# Reading an Antibody Interface on the Tn5 Transposase Dimerisation Domain

The target is the transposase Tn5 dimerisation domain-containing protein from Gammaproteobacteria.

Target sequence: MLARECPDASCHIVFTEEEWKVAYMMAHHKKPPNKPIPLSKMLNLIAQFGGYLNRKNDGEPGPTAIWIGLQRLRNFIKAKNVYDGISI

Starting antibody, heavy and light variable domains: VH: QVQLVQSGGGLVKPGGSLRLSCAASGFTFSDYDMSWIRQAPGKGLEWVSDINDDGSEIEYADFVKGRLTISRDNVKNSMYLHMNSLRVEDTAVYYCARENFSAGVWGQGTLVTVSA VL: EIVMTQSPGTLSLSPGETATLSCRASQMVKYQLIAWYQQRRGQAPRLLIYGASFRHTDTPDRFRGSGSGTDFILTISRLEPEDFAVYYCQYNYSSNSTFGQGTKLEIK

Predicted starting complex, target first:
Amino acid sequence: MLARECPDASCHIVFTEEEWKVAYMMAHHKKPPNKPIPLSKMLNLIAQFGGYLNRKNDGEPGPTAIWIGLQRLRNFIKAKNVYDGISI
Amino acid sequence: QVQLVQSGGGLVKPGGSLRLSCAASGFTFSDYDMSWIRQAPGKGLEWVSDINDDGSEIEYADFVKGRLTISRDNVKNSMYLHMNSLRVEDTAVYYCARENFSAGVWGQGTLVTVSA
Amino acid sequence: EIVMTQSPGTLSLSPGETATLSCRASQMVKYQLIAWYQQRRGQAPRLLIYGASFRHTDTPDRFRGSGSGTDFILTISRLEPEDFAVYYCQYNYSSNSTFGQGTKLEIK
Repeated sequence: MLARECPDASCHIVFTEEEWKVAYMMAHHKKPPNKPIPLSKMLNLIAQFGGYLNRKNDGEPGPTAIWIGLQRLRNFIKAKNVYDGISI
Repeated sequence: QVQLVQSGGGLVKPGGSLRLSCAASGFTFSDYDMSWIRQAPGKGLEWVSDINDDGSEIEYADFVKGRLTISRDNVKNSMYLHMNSLRVEDTAVYYCARENFSAGVWGQGTLVTVSA
Repeated sequence: EIVMTQSPGTLSLSPGETATLSCRASQMVKYQLIAWYQQRRGQAPRLLIYGASFRHTDTPDRFRGSGSGTDFILTISRLEPEDFAVYYCQYNYSSNSTFGQGTKLEIK
């Protein structure tokens, strides 16, 4: 909803620095930028992580894909933090 | 549907040049990072290069040594590999791939043969 | 540069069995950025698993990725005839994109 109405709003309004940086790294395999990406881009990445195909005629991602993507991202961050605590 | 169609391969002599093309359809091309991966006959996969969504960030494998140049045209929904100073060891099938959470969409491959 | 070593080189099994394919990194892998690909004879590779353990769209649930640090495993349960192919792992972070040499899964 916010992304549709304010597509250029920064994603840090909704997501923590860790969340958007981890999502960026999983999607692009690169060091994340120093400033937050746009909220609309972040939600699109999350939806894709949740199974949204982002095909030309698919329209906006739905709440199910966003919800699944958020759960996957947050579970990955939990596992990463446990791993880092054990291995670092 | 989501598709990458490749063209531009062929036979060239050592020192020669080719341009490989990768045409995208069925998705918003300018939202995606892209890559080139090659496979010599009977061998494994080898990463060549990638380019981010707007073309501002490019990476090459060390073996490229300035001989291969990746580019993209987001108006034409196409990516290219400009190949110069080709060597026999560059003989391979070259694949383009769409990068998003890894290489999830692949072209059909284009054979490049470098032979005296 | 990080080296990805796959074992075994060739694995001979029958349909219905379980395949276990190993991928070992020469250094600790960043953020579990490991992918697994299947390549059937005469075809382009196909993504199966990304992020070490997340199935790509349309990957059957009999394909499971696991592991951390330097040791990663692809497990294929209840092998189907179409699963006999070559499998590659890949580490990809920035300019460190490296494939393993492949494991051939062939029918016994």

All structures and effects described here were calculated from modelled interfaces, not measured by experiment; residues are numbered sequentially along each chain.

## The light chain's CDR-L1

The first candidate carries a single swap, light Q32→L. In the starting design, light Q32 sits in CDR-L1 and makes no steady contact with the target. The swap is predicted to improve binding, so it is carried forward into the working design. Light L32 now packs against the target's V22, M25, M26 and K80. Nearby contacts rearrange too: heavy T28 gains hydrogen bonds to N54 of the target, while heavy G26 loses a backbone bond to K56. The likely reason is polarity, since leucine's nonpolar side chain suits a patch built largely from valine and methionine better than glutamine does.

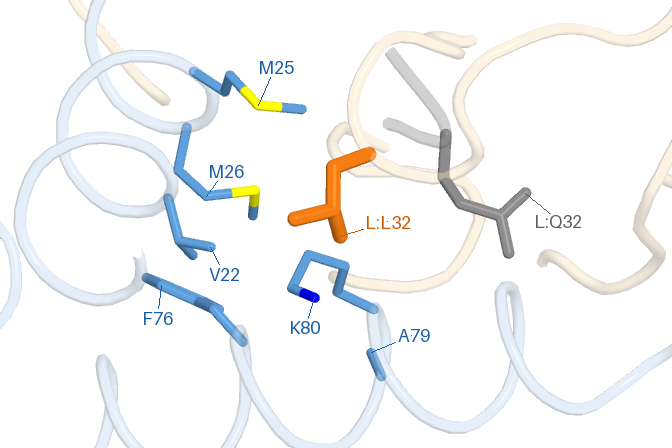
Light Q32→L beside target residues V22, M25, M26, F76, A79 and K80, with the old side chain in gray, the new one in orange and the target's residues in blue. Throughout, dashed lines are the polar contacts of just the one model drawn; the description keeps to bonds found in a majority of the models.

## Heavy CDR-H1 and CDR-H3

The next candidate pairs heavy G26→Q/E99→I. Heavy G26, in CDR-H1, has only slight contact with the target's R55 and K56. Heavy E99, in CDR-H3, forms a salt bridge with the target's K30. Computed binding goes up, and both swaps join the working design. Yet the contacts do not show why: Q26 still only grazes R55, I99 makes light contact with A27 and H29, and the salt bridge is gone. Perhaps a nonpolar residue simply sits more comfortably at heavy 99 than a charged one, but the two swaps were not tested apart.

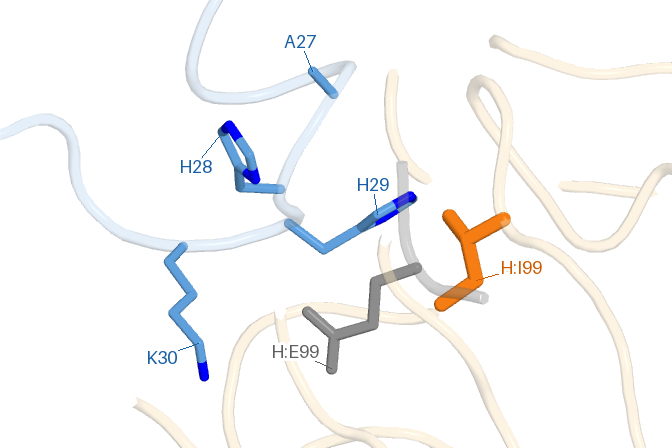
Heavy E99→I beside target residues A27, H28, H29 and K30.

Heavy D33→Y/S102→L comes next. Heavy D33 in CDR-H1 packs against the target's H28 and hydrogen-bonds to it; heavy S102 in CDR-H3 lies near H29 with little contact. The modelled interaction stays about as strong as before, and the working design is left unchanged. Y33 keeps its packing on H28, adds K30, and hydrogen-bonds to Y24 instead of H28. L102 touches Q48 only lightly. Elsewhere, heavy D50 gains a salt bridge with K30, but heavy F101 loses its packing on F76 and light L32 its packing on M25. Gains and losses may roughly cancel.

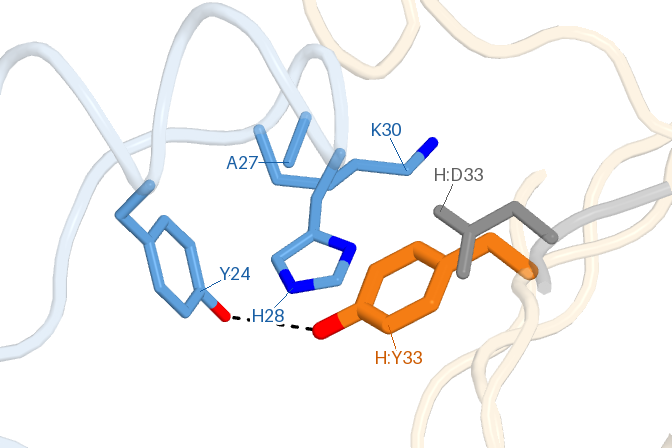
Heavy D33→Y beside target residues Y24, A27, H28 and K30.

## CDR-L1 and CDR-L2, with heavy-chain partners

In the following candidate, heavy Q26→G is combined with light Y31→F. Heavy Q26 makes only slight contact with R55. Light Y31, in CDR-L1, does more: its ring packs on the target's A79 and Y83, and its backbone hydrogen-bonds to D84. This pair is predicted to weaken binding and is dropped. G26 still grazes R55, while F31 keeps Y83 but loses both A79 and the backbone bond to D84. Light S68 also loses its packing on Y83. Those lost light-chain contacts probably matter, though the heavy-chain swap may contribute.

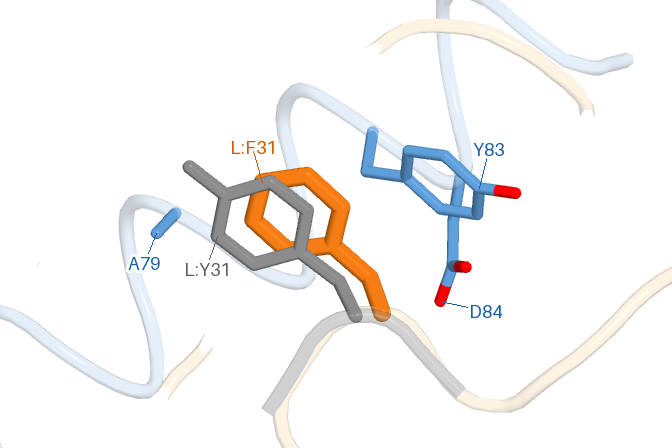
Light Y31→F beside target residues A79, Y83 and D84.

Another candidate joins heavy D33→E to light F54→V. Heavy D33 contacts H28 as before; light F54, in CDR-L2, packs on the target's N75, F76 and A79. The result is expected to be a much weaker binder, so neither swap is kept. E33 retains its contacts with H28 and even adds a salt bridge with K30, but V54 now packs only on F49. The whole pose shifts, and heavy D31's bond to N54 and heavy D53's salt bridge with K41 disappear. One plausible cause is size: valine offers much less surface than phenylalanine for covering this patch. With two swaps and a moved pose, that remains tentative.

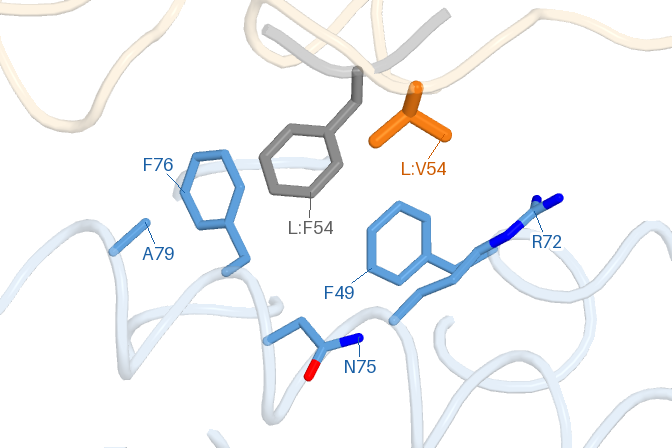
Light F54→V beside target residues F49, R72, N75, F76 and A79.

Heavy I99→R and light L32→F are tried together next. Heavy I99 has light contact with A27 and H29, whereas light L32 packs on M25, M26, F76 and K80. Computed binding goes down sharply, and the working design stands. R99 packs on H29. F32 holds on to M25, M26 and K80 and gains V22, but gives up F76. The salt bridge between heavy D53 and the target's K41 is also lost. Arginine may be the poorer fit, because it brings positive charge close to a lysine-bearing stretch of the target, but the pair cannot settle which swap does the harm.

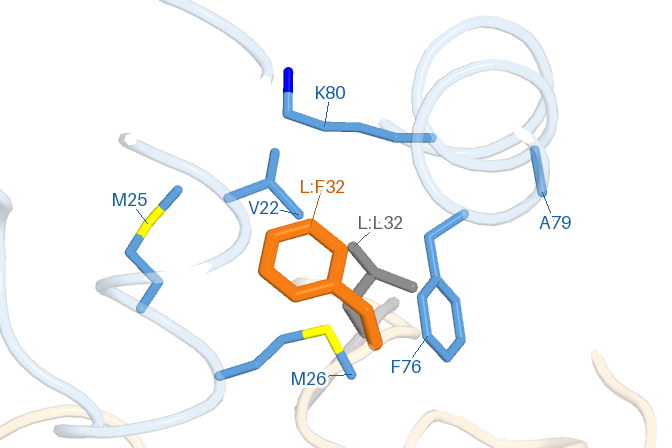
Light L32→F beside target residues V22, M25, M26, F76, A79 and K80.

## CDR-H2 and the loops around it

A lone swap follows: heavy D53→Y. Heavy D53 lies in CDR-H2 and forms a salt bridge with the target's K41. The change is predicted to impair binding by a large margin and is not carried forward. Y53 packs on H28 instead, and heavy F101 trades its contact with F76 for ones with A27 and Q48. Here the inference is fairly direct: tyrosine has no negative charge to pair with the lysine, and its new packing does not seem to compensate.

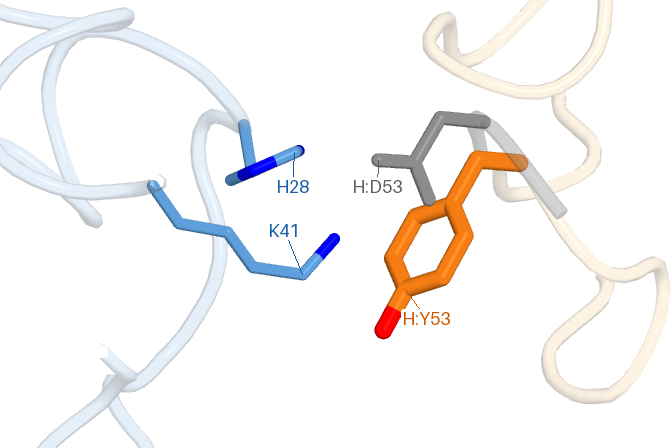
Heavy D53→Y beside target residues H28 and K41.

The next candidate carries heavy D31→S/light Y93→L. Heavy D31 in CDR-H1 hydrogen-bonds to N54 of the target. Light Y93 in CDR-L3 packs on H29, K30 and K31, and its side chain hydrogen-bonds to the backbone of K31. The modelled interaction gets far weaker, and both swaps are set aside. S31 loses N54, though its backbone now bonds to Q48; L93 packs on K30 alone. Light Y31 also loses its packing on A79 and Y83. Leucine has no hydroxyl group to replace tyrosine's hydrogen bond, which may explain part of the drop.

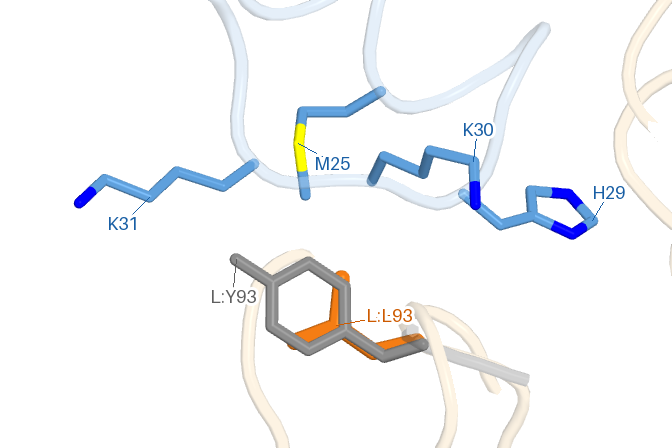
Light Y93→L beside target residues M25, H29, K30 and K31.

Heavy Y32→W/light N92→L swaps one residue in CDR-H1 and one in CDR-L3. Heavy Y32 packs on the target's Q48, and light N92 packs on H29. The pair is expected to be a much weaker binder, and it is not adopted. Oddly, both new side chains keep those same contacts: W32 on Q48, L92 on H29. The changes lie elsewhere in the light chain, where Y31 loses its backbone bond to D84, L33 its packing on M25, and Y50 its packing on M26. The direct contacts alone do not explain so large a fall.

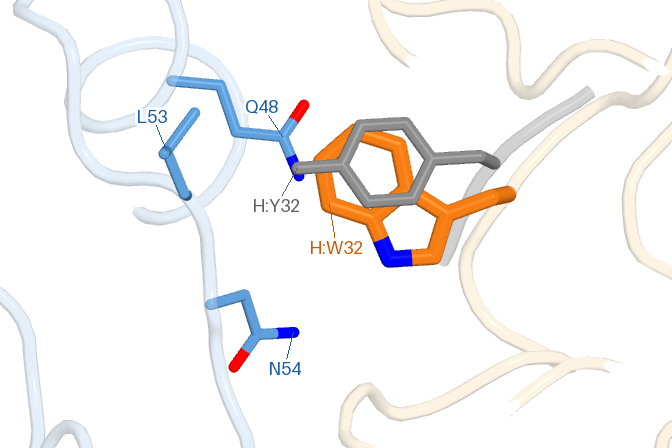
Heavy Y32→W beside target residues Q48, L53 and N54.

## The tip of CDR-H3 and the light-chain edge

Two neighbours in CDR-H3 change in heavy F101→D/S102→W. Heavy F101 packs on the target's M26, F49 and F76, and its backbone hydrogen-bonds to H29. Heavy S102 has only light contact with H29. This candidate is predicted to weaken binding, and F101 and S102 stay. D101 is left with slight contact at A27, while W102 takes up packing on A27, Q48 and F49. A charged aspartate is a poor match for the nonpolar surface that phenylalanine covered, and the tryptophan seems to make up for only part of it.

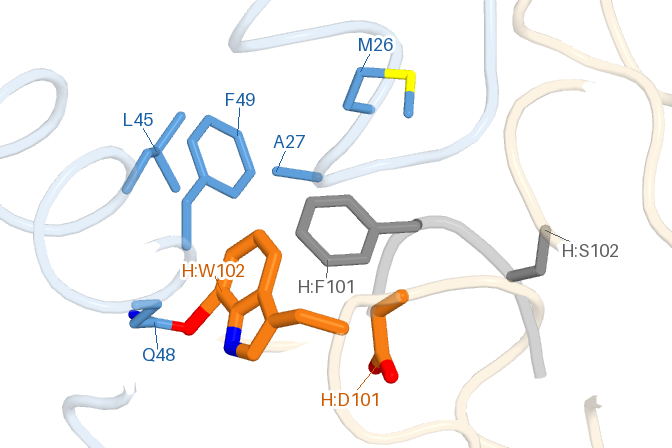
Heavy F101→D and S102→W beside target residues M26, A27, L45, Q48 and F49.

With heavy D31→T/light Y31→I, two residues that share a number change on opposite chains. Heavy D31 hydrogen-bonds to N54; light Y31 packs on A79 and Y83 and bonds through its backbone to D84. Computed binding goes down by a wide margin, so the working design keeps both originals. T31 only brushes N54. I31 packs on Y83 and D84, without A79 or the backbone bond. Heavy Y32 also loses Q48, and heavy D33 loses its packing on H28. Isoleucine lacks the aromatic ring that tyrosine lays against this edge, a likely but unisolated part of the loss.

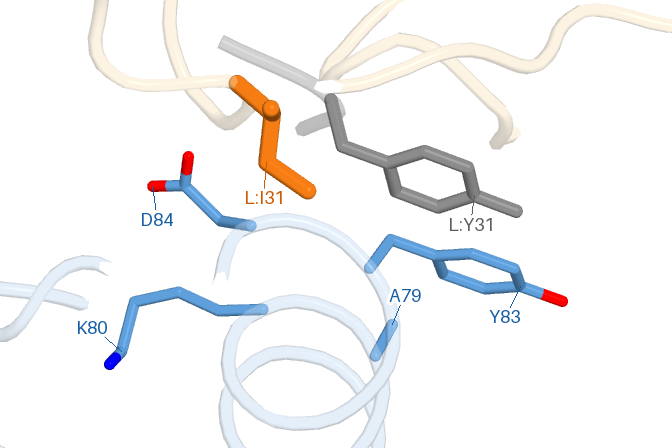
Light Y31→I beside target residues A79, K80, Y83 and D84.

Light F54→R is tested alone. As before, light F54 packs on N75, F76 and A79. The swap is predicted to impair binding severely and is rejected. The model does not settle on a trustworthy placement for this variant, so there are no new contacts to interpret. Still, a charged arginine would be expected to fit poorly where a phenylalanine had packed against F76 and A79.

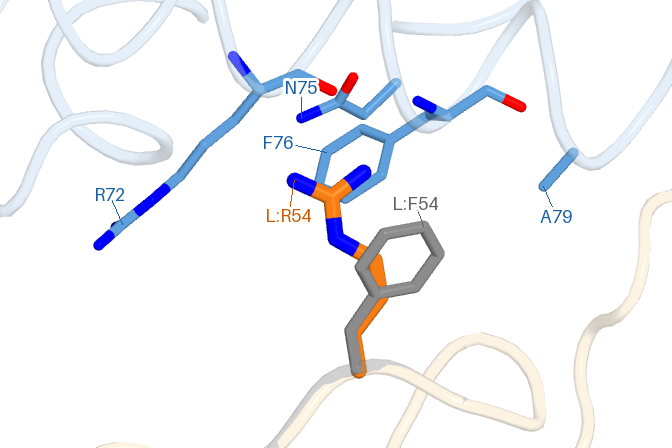
Light F54→R beside target residues R72, N75, F76 and A79.

## Back to CDR-H1 and CDR-L1

Heavy D31→E/light S94→D returns to the residue facing N54. Heavy D31 hydrogen-bonds there, and light S94, in CDR-L3, shares a backbone-to-backbone bond with H29. Predicted binding is essentially unchanged, and the working design stays as it is. E31 keeps N54 and adds a hydrogen bond to N44. D94 loses the bond to H29 and makes only slight contact with K31. Glutamate preserves the acidic group, which may be why this side of the interface holds.

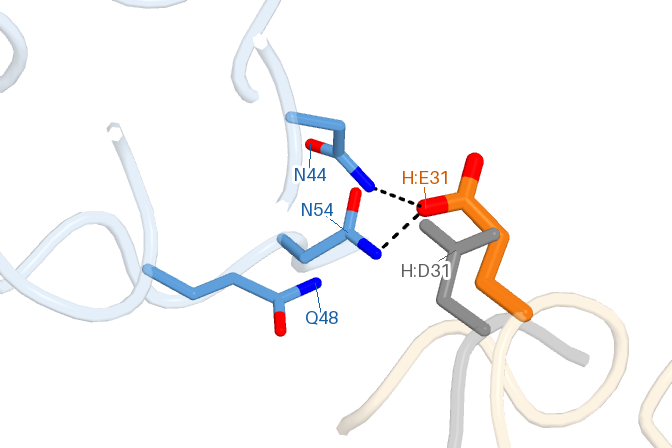
Heavy D31→E beside target residues N44, Q48 and N54.

Light L32→K is another single swap. Light L32 packs on M25, M26, F76 and K80. The modelled interaction gets weaker, and leucine is retained. K32 packs on F76 and Y83, the pose shifts, and the heavy chain loses hydrogen bonds to N54 from both T28 and D31. A positively charged lysine is probably ill suited to a nonpolar patch that also has the target's K80 beside it.

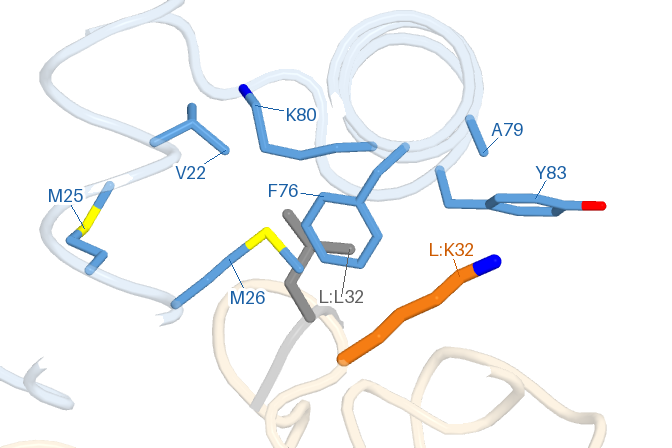
Light L32→K beside target residues V22, M25, M26, F76, A79, K80 and Y83.

Heavy T28→K/N100→G changes CDR-H1 and CDR-H3 together. Heavy T28 hydrogen-bonds to N54 through both backbone and side chain, while heavy N100 touches Q48 only lightly. The pair is predicted to strengthen binding, and both swaps enter the working design. K28 keeps the backbone bond to N54, packs on N54, R55 and K56, and hydrogen-bonds to Y52 and to the backbone of D58. G100 has slight contact with M26, A27 and H29. Lysine's longer side chain plausibly reaches more of this loop, although the glycine's share is unknown.

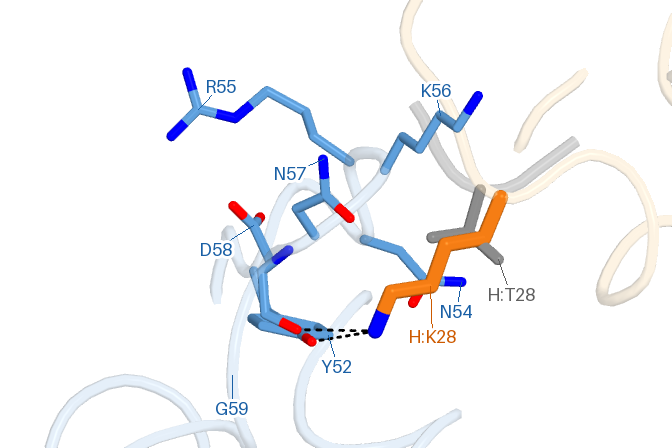
Heavy T28→K beside target residues Y52, N54, R55, K56, N57, D58 and G59.

## The resulting design

The working design now holds light Q32→L and heavy G26→Q, E99→I, T28→K and N100→G. It is the overall best, and is predicted to bind far more strongly than the starting antibody.

Final design: VH: QVQLVQSGGGLVKPGGSLRLSCAASQFKFSDYDMSWIRQAPGKGLEWVSDINDDGSEIEYADFVKGRLTISRDNVKNSMYLHMNSLRVEDTAVYYCARIGFSAGVWGQGTLVTVSA VL: EIVMTQSPGTLSLSPGETATLSCRASQMVKYLLIAWYQQRRGQAPRLLIYGASFRHTDTPDRFRGSGSGTDFILTISRLEPEDFAVYYCQYNYSSNSTFGQGTKLEIK

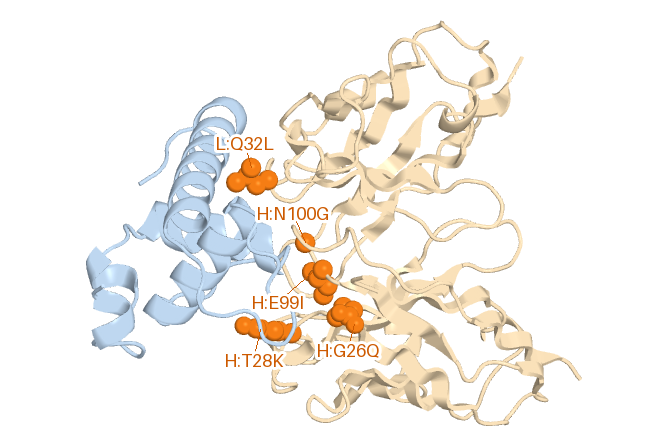
The whole final complex, with the target in pale blue, the binder in pale orange and the side chains that differ from the start as orange spheres.

## What this target wants from a binder

The predictions favor a nonpolar light-chain centre. At light 32, leucine is preferred over glutamine and lysine, each compared singly; phenylalanine appeared only in a losing pair. Light 54 favors phenylalanine: arginine fails alone, and valine fails alongside another swap. Tyrosine looks best at light 31 and light 93, though every alternative there came with a partner.

On the heavy chain, aspartate at 53 is the clearest charged requirement, paired with the target's K41. An acidic residue also seems to suit position 31, facing N54: glutamate holds level, while serine and threonine appear only in much weaker pairs. Phenylalanine at 101 and tyrosine at 32 are worth keeping, with the same caution about paired swaps. Lysine at 28 looks useful for reaching the loop from Y52 to D58, and isoleucine at 99 appears in better company than glutamate or arginine. The evidence at heavy 26 and 100 is too entangled to give a rule.

What to avoid, by these predictions, is positive charge at light 32 or 54, loss of the acid at heavy 53, and trust in a single new contact: several candidates gained one and were still predicted to bind less well.